# Editing a minibinder against the LLaBIII specificity domain

The target is Type ISP restriction-modification enzyme LLaBIII C-terminal specificity domain-containing protein.

Target sequence: MLHSPSYREKYKEFLKIDFPRVPYPTIETFWQLVELGSQLRQIHLLESPVVTEYITSYPVDGDNIVDKPTYKGGKVYINKEQYFDNVPEVAWNFYIGSYQPAQKWLKDRKGRELGFEDILHYQKIIVALTETDRLMREIDKIEF

Starting binder sequence: MKKKFNKKFKKVLKKLVKEYVGGGLFEGPDYDDETLEWMYKKNPYIRYLMLEEYIENPEKFKKQ

In silico complex, binder last:
């Protein structure tokens, strides 16, 4: 499949459809990039084992009610007293298009009490964003 | 973004992006053109899915 002449011709046809400006790798380099993209997908779905290797903590007991999420010196405060610690600034500020997942997730939950599973989920989001940044840097090295 | 997606291309891409991220990191907002462009440009797996869709259903990509 990957090396068939008919597949290579279809790949060339598909590249002519492209309206967004993207790199046009050789088909061989394309498949290398797809492997990295598959890892990226597993991270984005929160299915990779990597996202359970938490890099943050949640050290303060409290009511877990989200008020006004803020970021200060590696801490993401969900309210006046409680925070996630060791949050990389790159994860907090990471954009996917117009969308910042680390910020939006908390803003969408304003006024809500976070459960135990919510706290673990947010910790997975932070690993996922940190790993996304790393993998995208690897992809950039191959594409350029 | 200086170029707009082809309308047919964008429709296919939006569907695949929704299936790609369903419920994980992105909690399913409507994906505006900037987010769709980011996904296509930055994610080689999305480009692979678009290629596979073109191979299987090329008529979806043609003007009507």
């Amino acid at each position: 499949m990957l090396h068939s002449p008919s597949y290579r011709e279809k790949y060339k046809e598909f590249l002519k459809i492209d309206f967004p400006r993207v790199p046009y790798p050789t088909i061989e380099t394309f498949w290398q990039l797809v492997e990295l993209g598959s890892q990226l997908r597993q991270i984005h779905l929160l299915e990779s084992p990597v996202v359970t290797e938490y890099i943050t903590s949640y050290p303060v007991d409290g009511d877990n009610i989200v008020d006004k999420p803020t970021y200060k010196g590696g801490k993401v405060y969900i309210n006046k007293e409680q925070y996630f610690d060791n949050v990389p600034e790159v994860a907090w500020n990471f954009y996917i298009g117009s969308y910042q997942p680390a910020q939006k997730w908390l803003k969408d939950r304003k006024g809500r009490e976070l459960g135990f599973e919510d706290i673990l989920h947010y910790q997975k989001i932070i690993v996922a964003l940190t790993e996304t940044d790393r993998l995208m840097r690897e992809i950039d090295k191959i594409e350029f | 973004m200086k170029k707009k997606f082809n309308k047919k291309f964008k429709k296919v891409l939006k569907k695949l992006v929704k299936e790609y991220v369903g419920g994980g990191l992105f909690e399913g907002p409507d994906y505006d053109d900037e987010t769709l462009e980011w996904m296509y440009k930055k994610n080689p797996y999305i480009r692979y899915l678009m290629l596979e869709e073109y191979i299987e259903n090329p008529e979806k990509f043609k003007k009507q």

All structures and outcomes here are computed rather than measured, with effects on binding read from models of the complex.

## Trial 1: Y45Q

Binder Y45, in helix 3, lies against target V34, G37, S38 and R41. What happens when glutamine replaces its ring?

Prediction: The score is about the same, and the starting design stays. Q45 keeps only target G37, so the ring's wider reach seems dispensable in this design.

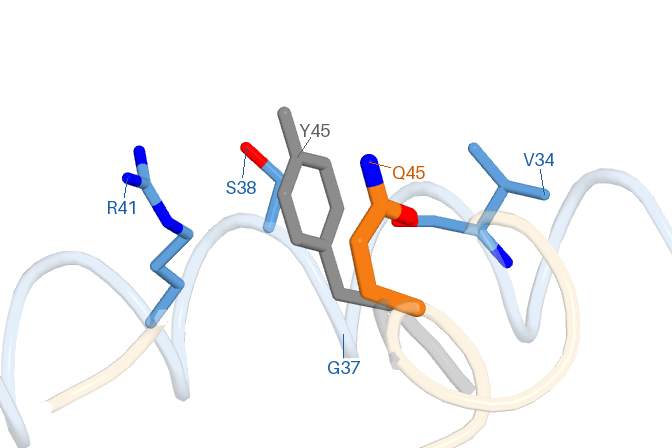
Y45Q with target V34, G37, S38 and R41, showing the old side chain in gray, the new one in orange and target residues in blue. These views use one predicted model apiece and draw its polar contacts as dashes; some don't hold up in repeat predictions, and the text doesn't count them.

## Trial 2: E52V

Binder E52, in helix 3, hydrogen-bonds to target Y7. How does valine, with no polar group, compare?

Prediction: The two designs are about level, and the edit is dropped. V52 makes no lasting target contact, which suggests the hydrogen bond adds little.

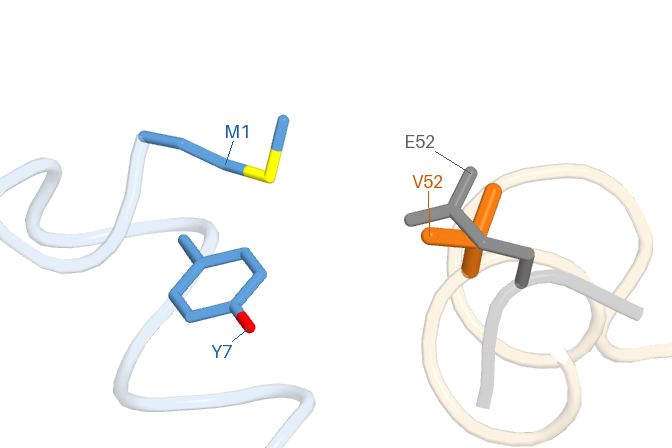
E52V with target M1 and Y7.

## Trial 3: F26Y and E34N

Binder loop residue F26 touches target I96, while E34 in helix 2 meets target G97 and S98. What do tyrosine and asparagine do here?

Prediction: Neither design leads, so neither edit is kept. Y26 adds target Y99, and N34 hydrogen-bonds to target S98. Binder D32 loses its own bond to S98, so gains and losses may cancel.

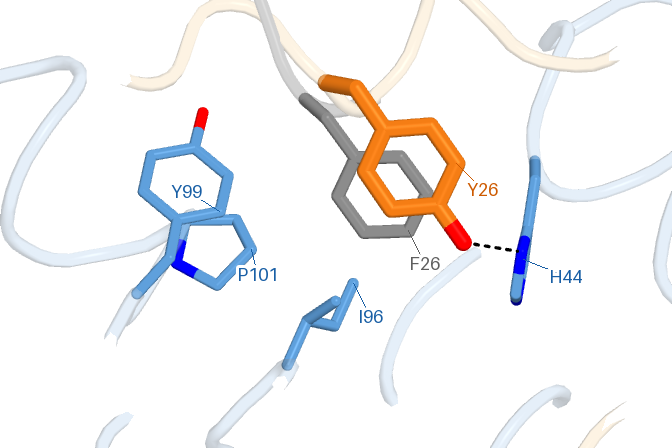
F26Y with target H44, I96, Y99 and P101.

## Trial 4: Y20M and K42V

Binder Y20, in helix 1, rests on target R41 and hydrogen-bonds to its backbone and to target H44. Binder K42, in helix 2, touches target M136. How do two nonpolar replacements fare?

Prediction: There is no clear change, and both edits are set aside. M20 still touches target R41, and V42 still touches M136. The tyrosine's hydrogen bonds vanish, perhaps offset by a new one from binder N43 to the backbone of target G37.

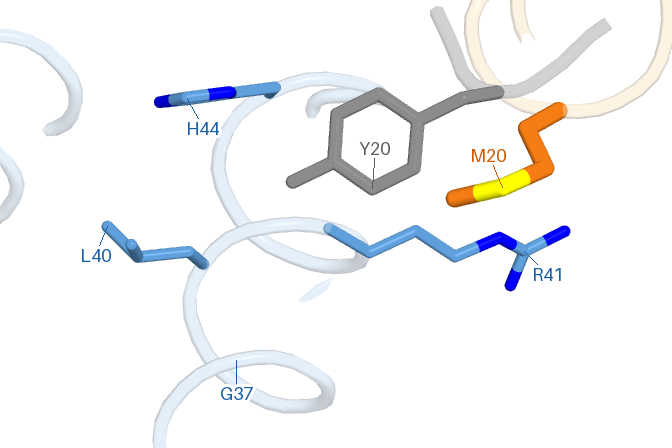
Y20M with target G37, L40, R41 and H44.

## Trial 5: F26W and P29Y

In the binder's loop, F26 contacts target I96, and P29 has no consistent partner. What follows from placing large aromatics at both?

Prediction: The pair roughly ties with the starting design and is not kept. W26 adds a hydrogen bond to target H44, and Y29 spreads over target I96, Y99, P101 and K104. Binder E27 loses its hydrogen bond to target W105, which may cancel some of the benefit.

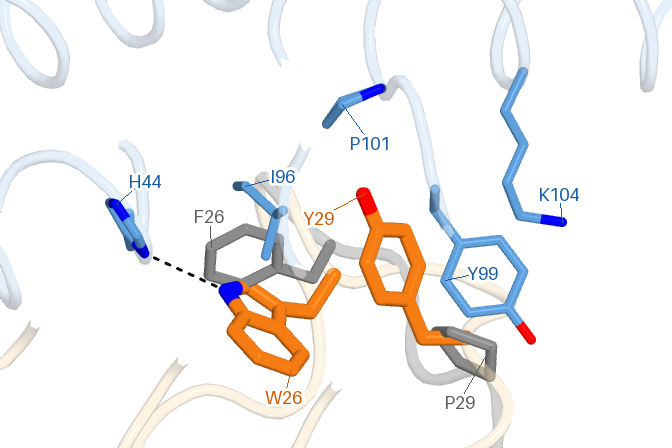
F26W and P29Y with target H44, I96, Y99, P101 and K104.

## Trial 6: K41R and M50I

Binder K41, in helix 2, lies along target P20, R21 and V22. Binder M50, in helix 3, touches target F14. How do arginine and isoleucine compare?

Prediction: The variant comes out ahead, and both edits carry forward. I50 keeps target F14, while binder R41 has no stable partner. Branched, less flexible isoleucine may suit the aromatic surface, but the contacts offer no clear explanation, and neither edit is tested alone.

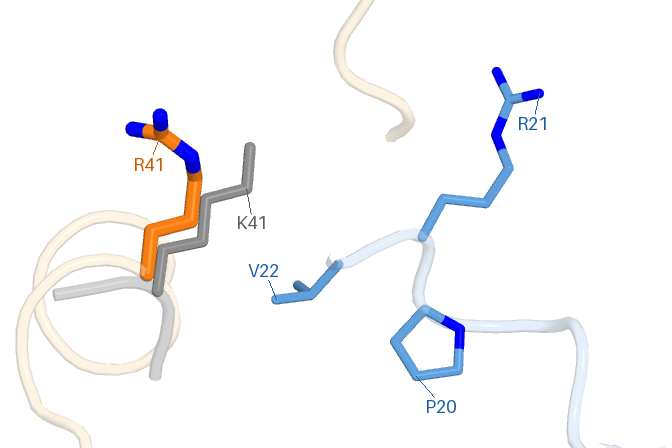
K41R with target P20, R21 and V22.

## Trial 7: E27V and T35S

Binder loop residue E27 forms a salt bridge with target R109. Binder T35, in helix 2, hydrogen-bonds to the side chain and backbone of target S98. What is the effect of valine and serine?

Prediction: This design is inferior by the score and is discarded. V27 loses the salt bridge, and S35 only grazes target I96 through Y99. Either loss of polar contact could be responsible.

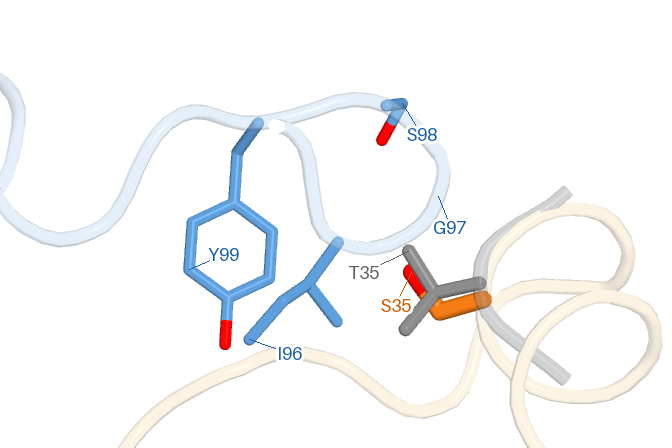
T35S with target I96, G97, S98 and Y99.

## Trial 8: K42R

Binder K42 sits against target M136. Does exchanging one positive side chain for another matter?

Prediction: The variant runs level with the best design so far, so lysine stays. R42 keeps M136 and adds a salt bridge to target D140. Since valine was also tolerated here in trial 4, charge at this position seems to count for little.

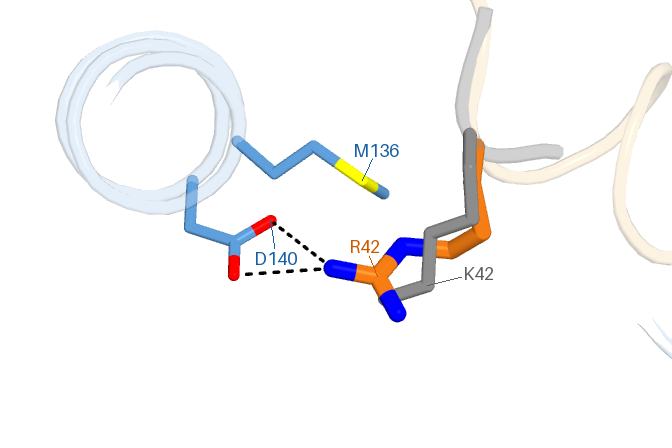
K42R with target M136 and D140.

## Trial 9: V21T and K63R

Binder V21, in helix 1, brushes target L45, and K63, near the binder's C-terminus, just reaches target D18. What do threonine and arginine change?

Prediction: The score hardly moves, and neither edit is retained. T21 still brushes L45, and R63 finds no regular partner. Both positions are probably too peripheral for such mild swaps to register.

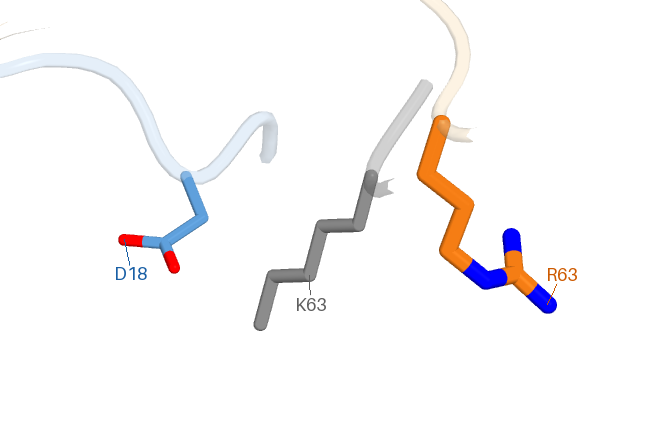
K63R with target D18.

## Trial 10: K3Q

Binder K3, in the N-terminal loop, touches target R21. How does neutral glutamine fare beside that arginine?

Prediction: It is a draw, and K3 remains. Q3 contacts target P20 and R21 and hydrogen-bonds to the R21 backbone. Contacts from a presumably flexible end may be worth little.

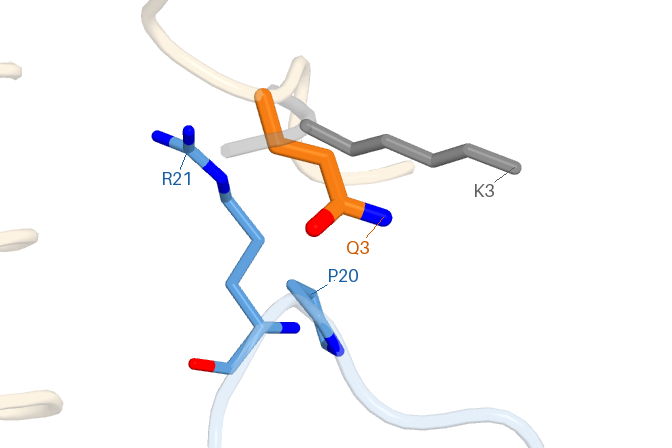
K3Q with target P20 and R21.

## Trial 11: N6Y and I55D

Binder loop residue N6 has no persistent contact in the best design so far. Binder I55, in helix 3, rests against target Y7 and K10. What happens with a ring at the first and an acid at the second?

Prediction: The variant falls behind and is dropped. Y6 reaches target I17 and F19, while D55 forms a salt bridge with target K10 and a hydrogen bond with target Y11. However, the contact with target Y7 goes, as do hydrogen bonds from binder E19, Y20 and T35. Lost nonpolar packing or a shift across the interface may outweigh the additions.

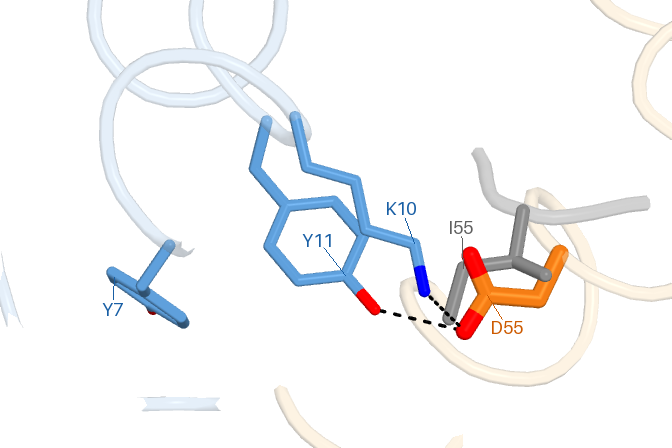
I55D with target Y7, K10 and Y11.

## Trial 12: Y48D

Binder Y48, in helix 3, lies against target F30, W31 and V34. How does a small, charged aspartate compare at this hydrophobic patch?

Prediction: Y48D is superior by the score and joins the best design so far. D48 itself only skims target V34. Elsewhere, binder L25 gains target A128, Y45 gains target L40, and K42 forms a salt bridge with target D140, though binder Y20 loses its bond to target H44. Removing the bulky ring may let the binder settle differently.

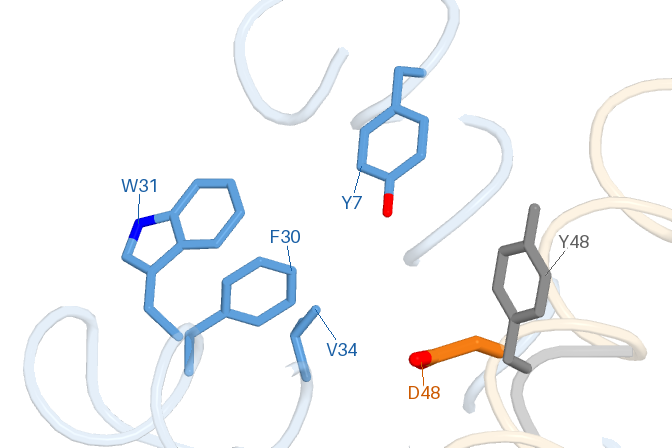
Y48D with target Y7, F30, W31 and V34.

## Trial 13: Y20W and Y45L

Binder Y20 now makes a backbone hydrogen bond with target R41. Binder Y45 covers target G37, L40, R41 and H44, and hydrogen-bonds to H44. What do tryptophan and leucine do in their places?

Prediction: The pair comes out far behind and is rejected. W20 leans on target R41 without the hydrogen bond, and L45 keeps only target G37 and R41. Both tyrosines were replaceable earlier, so Y45 may matter more now that it engages H44, or tryptophan may be too bulky at position 20.

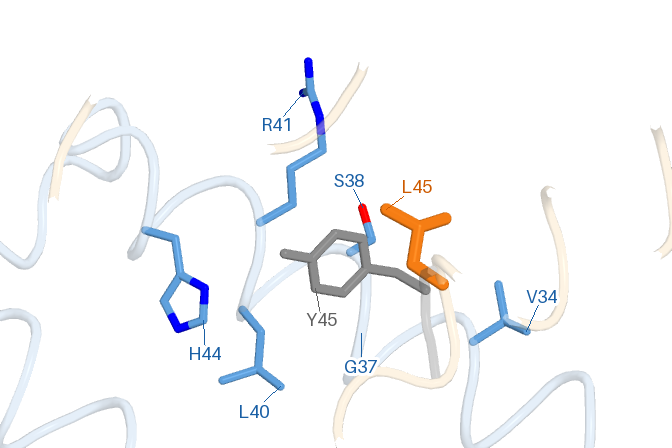
Y45L with target V34, G37, S38, L40, R41 and H44.

## Trial 14: P29L and R47Q

Binder P29 still lacks a regular partner. Binder R47, in helix 3, touches target V22 and forms a salt bridge with target E143. How do leucine and glutamine fare?

Prediction: The variant pulls ahead, and both edits carry forward. L29 meets target Y99 and K104, Q47 hydrogen-bonds to target R21, and binder D30 gains a backbone hydrogen bond with Y99. Binder T35 loses its bonds to target S98. Replacing proline may free the loop, and glutamine may suit the nearby positive R21. Yet P29Y brought no net gain in trial 5, and neither edit can be credited alone.

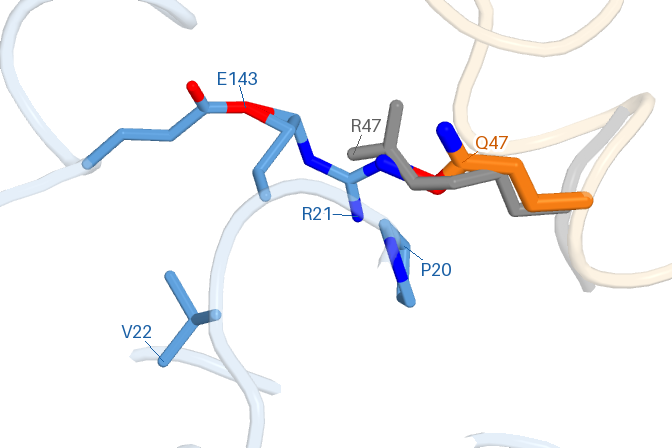
R47Q with target P20, R21, V22 and E143.

## Trial 15: G24L

Binder loop residue G24 sits at the fringe of target H44, L45 and L46. What does adding a leucine side chain do?

Prediction: The score puts G24L behind, so glycine stays. L24 contacts target L45 and L46, but binder L25 loses target I96, W38 loses target G97, and D30 loses its backbone bond with target Y99. The loop may need glycine's small size or flexibility to position its neighbors.

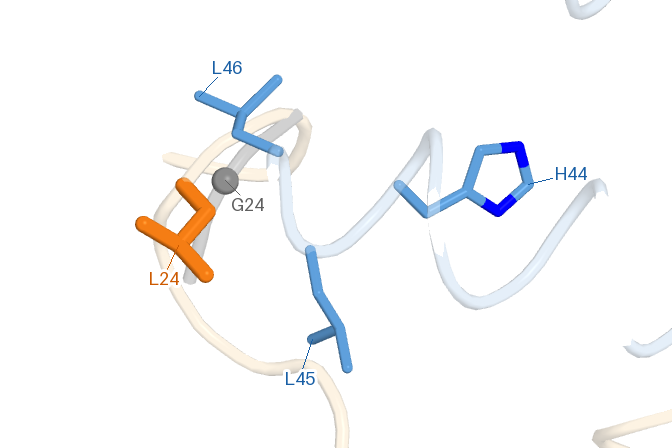
G24L with target H44, L45 and L46.

## Trial 16: G23K

Binder G23, in the same loop, makes only glancing contact with target H44. How does lysine compare?

Prediction: The result is essentially unchanged, and the edit is not kept. K23 only brushes target H44 and L45, which suggests there is room for a side chain but little for it to grip.

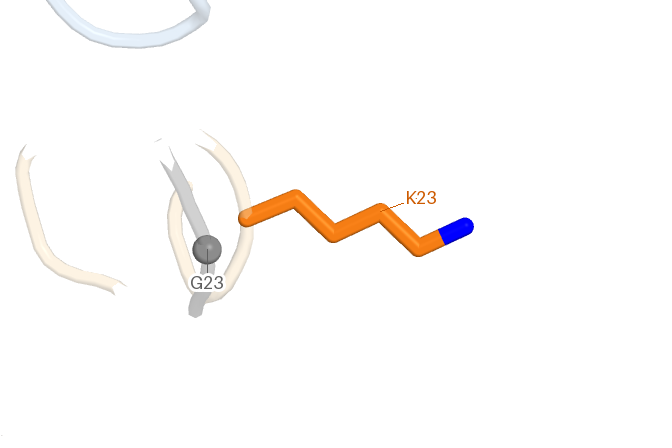
G23K, with no target residue close enough to be drawn.

## The overall best design

The design from trial 14 carries P29L, K41R, R47Q, Y48D and M50I. It comes out far ahead of the start in the prediction, and its interface is modelled with confidence.

Final binder sequence: MKKKFNKKFKKVLKKLVKEYVGGGLFEGLDYDDETLEWMYRKNPYIQDLILEEYIENPEKFKKQ

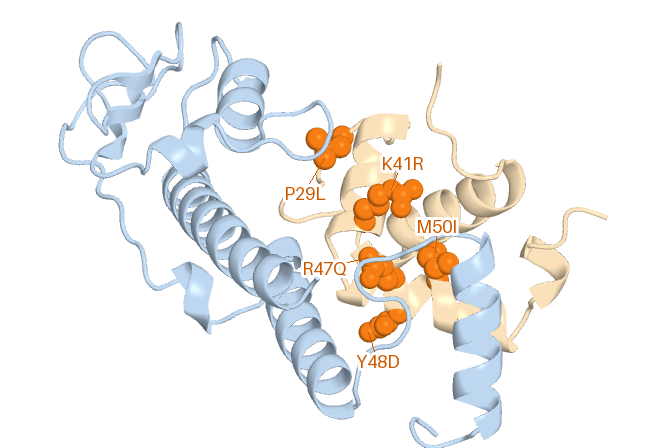
The final complex, with the target in pale blue, the binder in pale orange and side chains that differ from the start as orange spheres.

## What this target wants from a binder

The predictions favor nonpolar and aromatic side chains at the main contact areas. Binder L25, F26 and W38 gather around target H44 and I96, with L25 also reaching target I125, A128 and L129, and W38 reaching target F94 and M136. Binder F9, I50, L51, Y54 and I55 cover the patch around target Y7, F14 and I17. Of these binder residues, L25, W38, F9, L51 and Y54 are never edited, so their importance is inferred from contacts alone.

Around these areas, the models favor binder Y45 bonding to target H44, leucine at 29 against target Y99, and glutamine at 47 beside target R21. Arginine at 41 pairs with target D18 in the final model. Single edits support aspartate over tyrosine at 48 and glycine over leucine at 24.

The predictions argue against G24L and the pairs Y20W with Y45L, E27V with T35S, and N6Y with I55D. They also caution against pursuing contacts for their own sake: extra polar bonds from binder positions 3 and 42 bring no clear gain, while trimming the ring at 48 does.